The target is a DUF302 domain-containing protein.

Target sequence: MQKVEQELQKEGFKILTTIDAQAKFKEKLDIDFPKYMILGACNPKLAHKAISTEWNIGLLLPCNVIVYEKNNKVWVGIMKPTAAMSSVENEALEGLASEVEAKLKRTFDNI

Starting minibinder sequence: QELPMIWVKAKTMQQLVSLLRQLMAIDDDDDDGAAERRKRRIFREFERLIDRVTREGEAALAQ

Modelled complex:
């Protein structure tokens, strides 16, 4: 996790929220679930630009990343920004979505 | 690949987050059988979604 945070910060992202699913399933149901984290990562400059372009994009922010164990592997799942932003149907966001996607791809390529 | 990275559909990601938020909102003080059933339904749905995401990611990486 600390490596993930460091690499996100290199691209201007800050982790604003975390949900530890393993801990929550143990707390609420007494289930021993594999490690599973959901992160809300936000690049403030890009987020401001996105909201200024399309107010309703706030429903899709921050960018969600999951990191979890399954099948004896650690997986990183990322909400694809270009696909997510296309659902808002605002073409002015296309370049911004591509920039965010490139930054996230670089982040996880370096881990 | 040393750490598999997968793209997750926005809808699926929103569903995963929503399920966990719903779980956290259930009040355990009410020893209510309905609350326990709701928590277990949330767990089953969460598990189902992760299985699908992982299967789709494995298929994408195999290409």
């Amino acid at each position: 996790m600390q490596k993930v945070e460091q690499e996100l910060q290199k691209e201007g992202f800050k982790i604003l929220t975390t949900i530890d699913a393993q801990a929550k399933f143990k707390e609420k149901l007494d289930i021993d679930f594999p490690k599973y984290m959901i992160l809300g990562a936000c690049n403030p400059k890009l987020a401001h630009k996105a909201i200024s372009t399309e107010w309703n994009i706030g429903l899709l922010l921050p960018c969600n990343v999951i990191v979890y164990e399954k099948n004896n592997k650690v997986w990183v799942g990322i909400m694809k920004p270009t696909a997510a932003m296309s659902s808002v149907e605002n073409e002015a966001l296309e370049g911004l979505a591509s920039e965010v996607e490139a930054k996230l791809k670089r982040t996880f390529d370096n881990i | 690949q040393e750490l598999p990275m997968i793209w997750v559909k926005a809808k699926t990601m929103q569903q995963l987050v929503s399920l966990l938020r719903q779980l956290m909102a259930i009040d355990d003080d009410d020893d209510d059988g309905a609350a326990e059933r709701r928590k277990r339904r949330i767990f089953r749905e969460f598990e189902r979604l992760i299985d699908r995401v992982t299967r789709e990611g494995e298929a994408a990486l195999a290409q």

Every structure and binding outcome described here is a computational prediction, not a measurement.

## Round 1: Pro4 and Met13

What happens when P4E/M13S puts polar side chains into the binder's strand and first helix?

Result: The prediction is about level, and the starting design remains the parent sequence. Glu4 has the backbone NH that proline lacks, and adds a backbone hydrogen bond with target Val74 to the existing pairing with Val76. Ser13 hydrogen-bonds to target Asn64 and still touches Met79, but gives up methionine's packing against Ile66 and Ile78. Gain and loss may cancel.

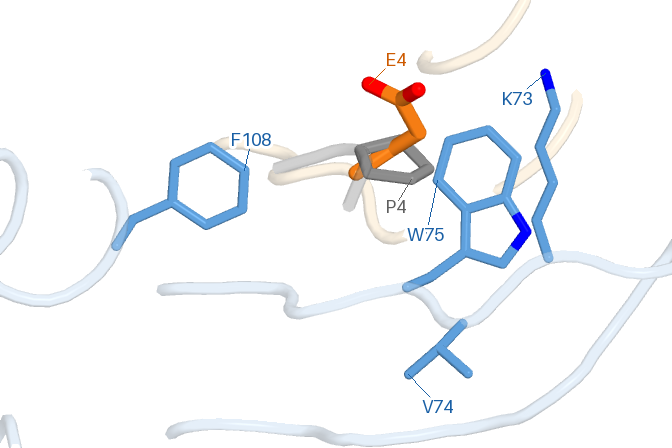
P4E near target Val74 and Trp75, with the old side chain in gray, the new one in orange and target residues in blue. Dashes in these pictures mark polar contacts in a single prediction; only those that persist from model to model count as bonds in the text.

## Round 2: Leu23 and Met24

How does the binder's first helix respond to L23Y/M24L?

Result: This design is predicted to bind worse and is dropped. Tyr23 keeps leucine's contacts, reaches target Leu29 and hydrogen-bonds to the backbone of Lys24. However, the shorter Leu24 no longer reaches target Ile19, and binder Ile26 loses its backbone hydrogen bond to target Lys28. Either mutation could be responsible.

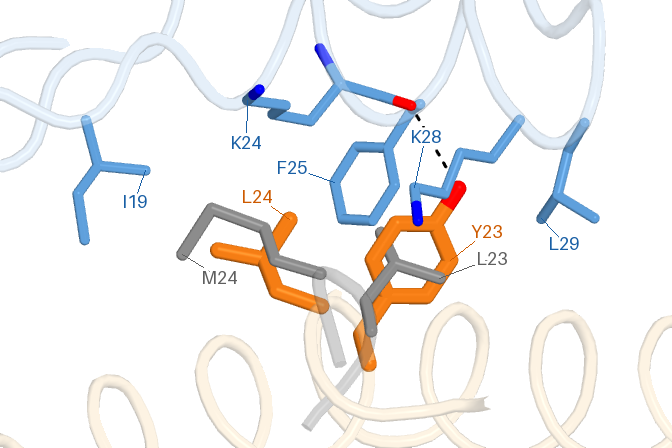
L23Y/M24L beside target Ile19, Lys24, Phe25, Lys28 and Leu29.

## Round 3: Met5 and Glu58

Does it matter if M5V/E58N shortens side chains in the strand and second helix?

Result: The prediction hardly moves, so the parent sequence stays. Val5 holds the same hydrophobic patch as methionine, target Val76, Ile78 and Phe108, and adds Ile111. Asn58 still rests against target Trp75 but lacks glutamate's hydrogen bond to Asn71.

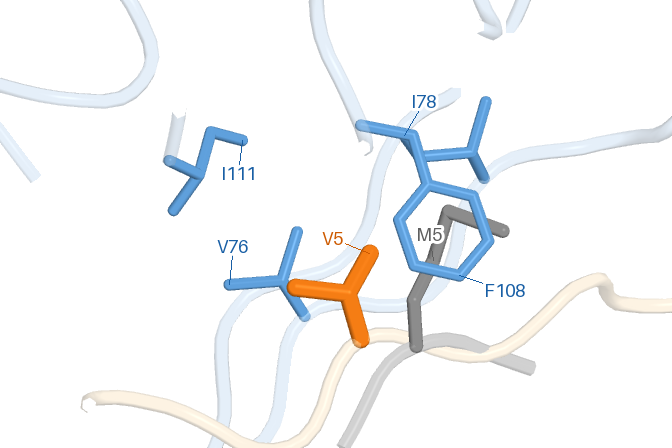
M5V among target Val76, Ile78, Phe108 and Ile111.

## Round 4: Leu23

What does an aromatic ring do at position 23 when L23F comes alone?

Result: It comes out about even with the parent sequence and is not kept. Phe23 adds target Leu29 to leucine's contacts with Lys24, Phe25 and Lys28. Meanwhile, target Lys28 loses its hydrogen bond to binder Ile26 and its packing with binder Lys39, which may offset the ring's longer reach.

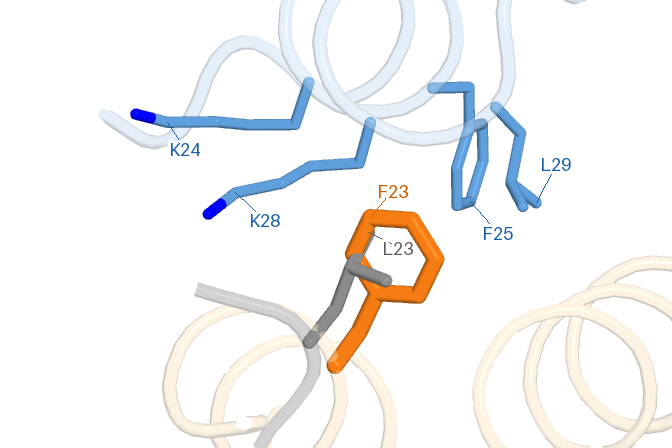
L23F against target Lys24, Phe25, Lys28 and Leu29.

## Round 5: Leu16 and Phe43

L16E/F43M adds a charge to the first helix and removes a ring from the second. What follows?

Result: The pair comes out behind in the prediction and is discarded. In the parent sequence, Leu16 only grazes target Tyr36, Ile38 and Ile66, while Phe43 lies against target Phe25, Leu29, Ile31 and Phe33. The mutant cannot be placed reliably on the target, so its contacts are unknown. A charge in hydrophobic surroundings is a plausible cause, but it is not tested alone.

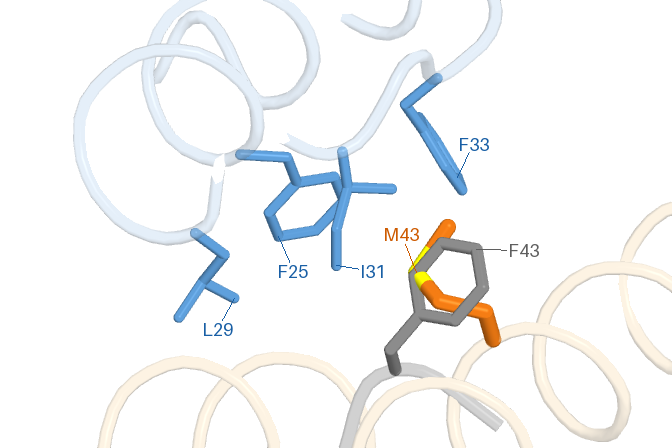
F43M with target Phe25, Leu29, Ile31 and Phe33.

## Round 6: Pro4 and Leu20

Where does P4A/L20M lead, with alanine in the strand and a longer side chain in the first helix?

Result: The design is predicted to bind better and becomes the parent sequence. Ala4 and binder Glu2 both gain backbone hydrogen bonds with target Val74, extending the strand pairing. Met20 keeps target Ile19, Ala21 and Phe25, and trades Ile38 for Lys24. The same extended pairing brought no net gain in round 1, where it came with M13S, so neither mutation can take sole credit.

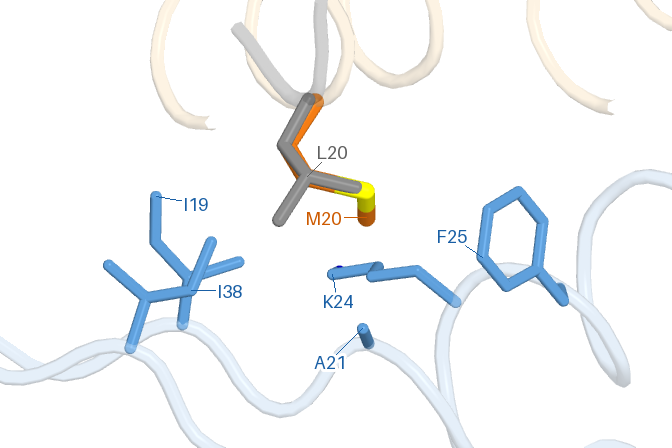
L20M among target Ile19, Ala21, Lys24, Phe25 and Ile38.

## Round 7: Leu3

Is the binder's N-terminal loop sensitive to the shift in side-chain branching made by L3I?

Result: Predicted binding is much the same, and Leu3 stays. Ile3 retains target Ile111 but lets go of Val74 and Phe108, while binder Gln1 picks up target Lys73. The exact packing here appears to have some latitude.

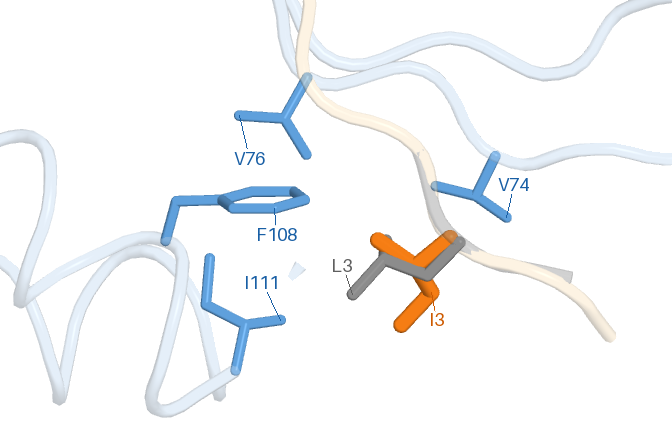
L3I near target Val74, Val76, Phe108 and Ile111.

## Round 8: Ala4

Threonine generally suits a β-strand, so how does A4T fare?

Result: It finishes neither ahead nor behind in the prediction, and Ala4 is retained. Like alanine, Thr4 pairs with the backbone of target Val74 and Val76 and touches Trp75, although binder Glu2 loses its bond to Val74. Position 4 seems to work mainly through its backbone.

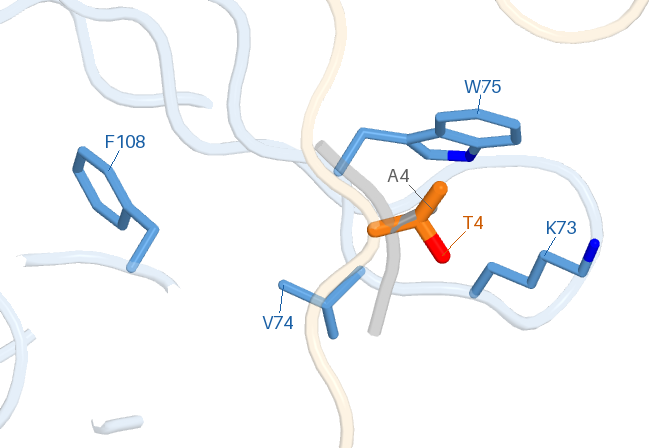
A4T beside target Lys73, Val74, Trp75 and Phe108.

## Round 9: Met13 and Thr54

What comes of M13V/T54N, with one mutation in each helix?

Result: The prediction shows no real difference, leaving the parent sequence in place. The smaller Val13 keeps target Asn64 and touches Met79 instead of Ile66 and Ile78. Asn54 preserves threonine's hydrogen bond to target Tyr68 and its contact with Lys70, but loses Trp75. Together, these rearrangements appear tolerable.

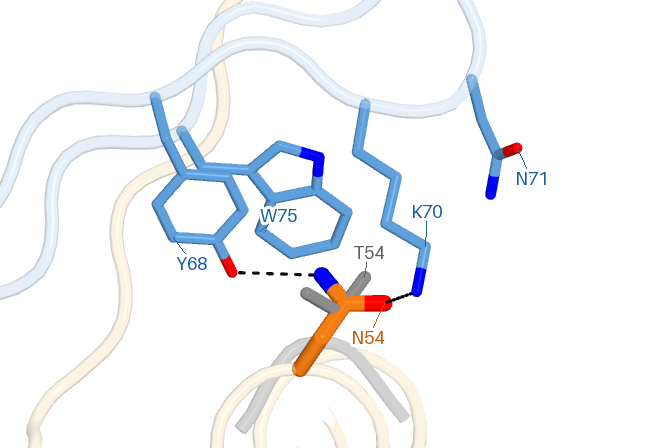
T54N with target Tyr68, Lys70, Asn71 and Trp75.

## Round 10: Phe43

What if F43N replaces a broadly packed ring with a small polar amide?

Result: The mutant is predicted to bind about as well, and is not adopted. Asn43 touches only target Phe25, giving up Leu29, Ile31 and Phe33. Neighbors may compensate, as binder Phe46 gains target Ile38 and binder Glu47 gains target Phe33. A residue with extensive contacts need not be indispensable.

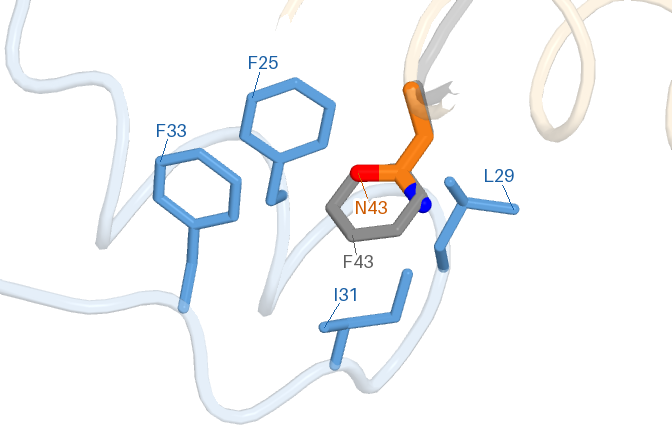
F43N facing target Phe25, Leu29, Ile31 and Phe33.

## Round 11: Met5

How does the binder's strand respond to the proline introduced by M5P?

Result: M5P comes out ahead in the prediction and joins the parent sequence. Where Met5 touched target Ile78 and Phe108, Pro5 touches Phe108 and Ile111. On either side, binder Leu3 gains target Lys3 and Val76, and binder Trp7 gains target Leu104. Position 5 makes no backbone hydrogen bond to the target, so proline may stiffen the strand without sacrificing the pairing of its immediate neighbors.

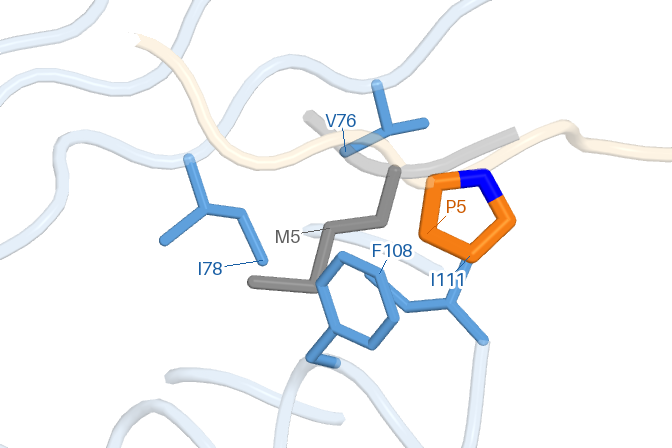
M5P beside target Val76, Ile78, Phe108 and Ile111.

## Round 12: Val8

Farther along the strand, what does the larger side chain of V8Y do?

Result: Predicted binding is far worse, and Val8 stays. Tyr8 retains valine's contact with target Gly77 and its backbone bonds to Ile78 and Lys80, while adding packing against Ile66 and a hydrogen bond to Tyr68. These contacts do not explain the drop. The ring may crowd the interface, which would fit losses elsewhere, such as binder Phe46 leaving target Ile38.

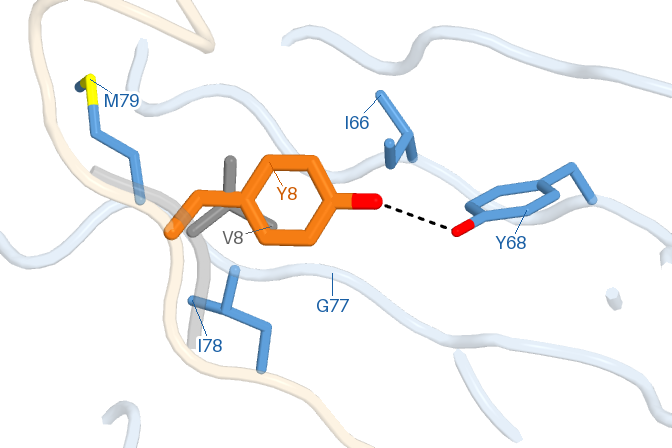
V8Y among target Ile66, Tyr68, Gly77, Ile78 and Met79.

## Round 13: Val8 and Leu61

What about V8P/L61A, which puts another proline in the strand and trims the second helix's leucine?

Result: The prediction places it behind the parent sequence, which is kept. Pro8 touches target Gly77 and Ile78 but has no NH to donate, and valine's backbone bonds with Ile78 and Lys80 disappear. Ala61 loses leucine's hold on target Lys73 and Trp75. Broken strand pairing is a likely cost, though the two effects cannot be separated.

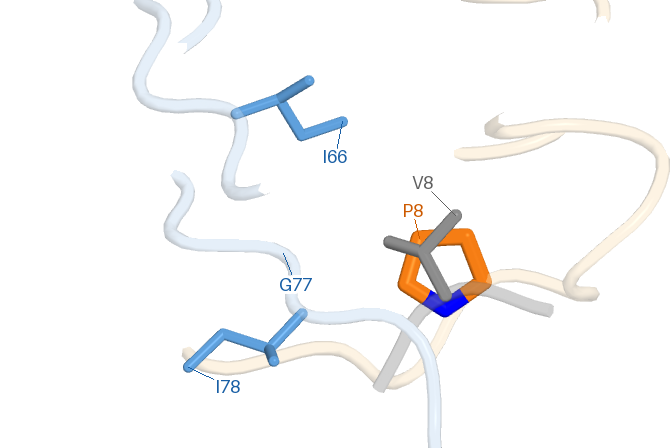
V8P next to target Ile66, Gly77 and Ile78.

## Round 14: Phe46 and Glu58

F46M/E58Q removes a ring and a charge from the second helix. Which way does the prediction go?

Result: The variant is predicted to bind worse and is set aside. Phe46 spans target Phe25, Phe33, Tyr36 and Ile38, whereas Met46 reaches only Phe25. Gln58 stays against target Trp75 but loses the hydrogen bond to Asn71. That bond also vanished in round 3 without a net penalty, so the lost aromatic packing is the likelier cause.

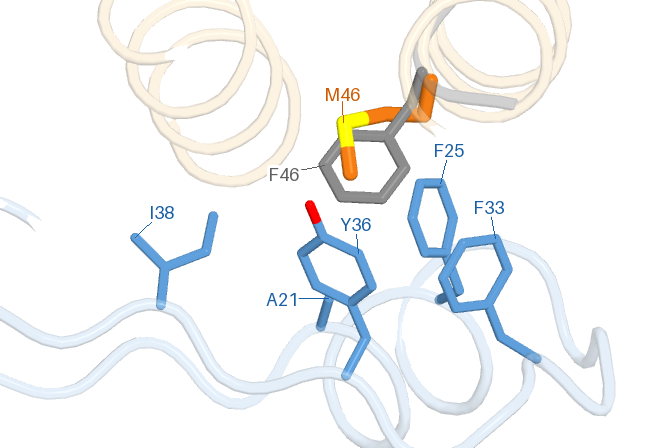
F46M among target Phe25, Phe33, Tyr36 and Ile38.

## Round 15: Gln1 and Leu23

What happens when phenylalanine returns to position 23, now as Q1S/L23F?

Result: The combination comes out ahead in the prediction, and both mutations are carried forward. Ser1 gives up glutamine's contact with target Val74. Phe23 again adds target Leu29, and binder Met20 gains target Ile38. Unlike in round 4, binder Ile26 keeps its hydrogen bond to target Lys28. This may let the ring's extra packing count, but Q1S and the altered parent sequence could both contribute.

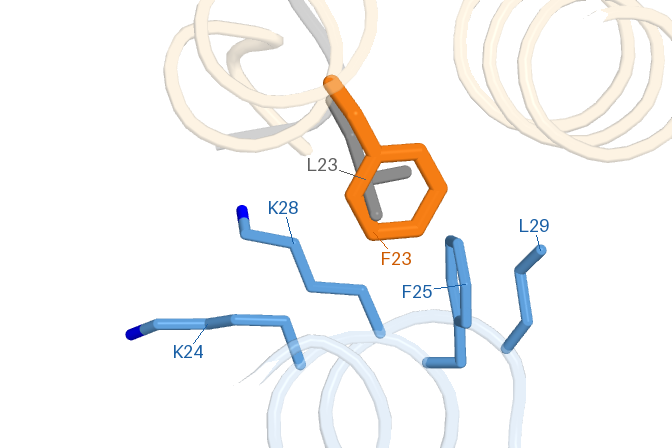
L23F alongside target Lys24, Phe25, Lys28 and Leu29.

## Round 16: Trp7

Binder Trp7 lies near target lysines, so how does the negative charge of W7E fare?

Result: It falls far behind in the prediction, and Trp7 is kept. Glu7 forms a salt bridge with target Lys80 but abandons tryptophan's packing against Ile78, Leu104, Lys105 and Phe108. Binder Val8 also loses its backbone bond to target Lys80. An ion pair apparently cannot replace the broad surface covered by the indole ring.

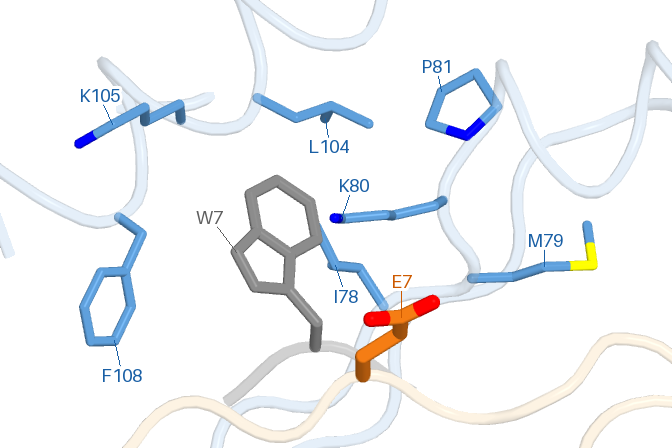
W7E with target Ile78, Lys80, Leu104, Lys105 and Phe108.

## Round 17: Leu3 and Trp7

And if position 7 stays hydrophobic while position 3 gains a ring, as in L3F/W7M?

Result: Binding is predicted to be worse, so the parent sequence stands. Met7 keeps target Ile78 and Lys80 but misses the helix residues Leu104, Lys105 and Phe108, and binder Val8 again loses its bond to Lys80. Phe3 retains leucine's contacts except target Lys3. The resemblance to W7E points toward the missing tryptophan, though L3F may share the blame.

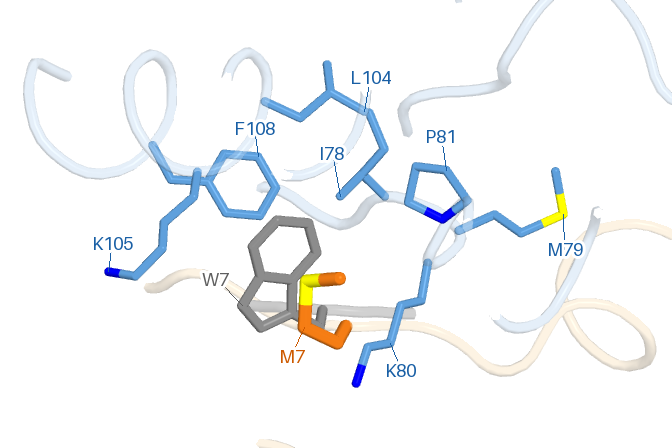
W7M near target Ile78, Lys80, Leu104, Lys105 and Phe108.

## The resulting design

The best design carries Q1S/P4A/M5P/L20M/L23F. It is predicted to bind far better than the start, and its interface is modelled with confidence.

Final sequence: SELAPIWVKAKTMQQLVSLMRQFMAIDDDDDDGAAERRKRRIFREFERLIDRVTREGEAALAQ

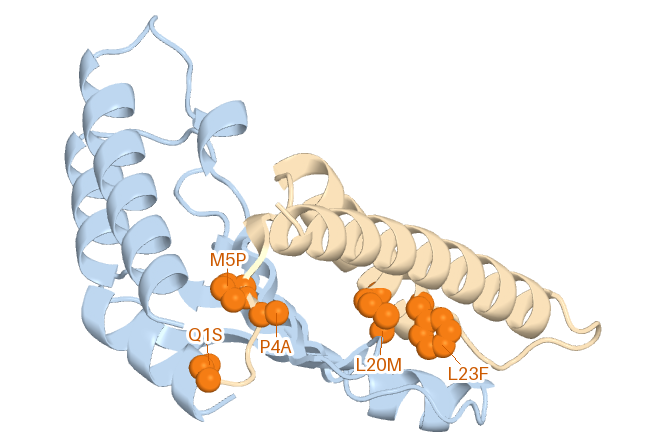
The final complex, with the target in pale blue, the binder in pale orange and side chains that differ from the start as orange spheres.

## What does this target want from a binder?

The predictions favor a binder strand whose positions 4, 6 and 8 pair with the backbone of target Val74, Val76, Ile78 and Lys80. Alanine or threonine serves at position 4, and proline suits position 5, against target Phe108 and Ile111. The clearest preferences are a large aromatic at position 7, where tryptophan reaches the target helix around Leu104, and a compact residue with a backbone NH, such as valine, at position 8.

On the binder's helices, the predictions favor hydrophobic side chains around target Phe25: methionine at 20 and phenylalanine at 23 and 46, although the support for each comes from paired mutations. Binder positions 13 and 43 appear more forgiving. Salt bridges from binder Asp28 to target Lys28 and from binder Asp51 to target Lys70 flank this packing, but their contribution is untested.

The predictions argue most strongly against a bulky ring at binder position 8 and against trading Trp7 for a charge. With less certainty, they also disfavor methionine at 7 or 46, proline at 8 and a charge at 16.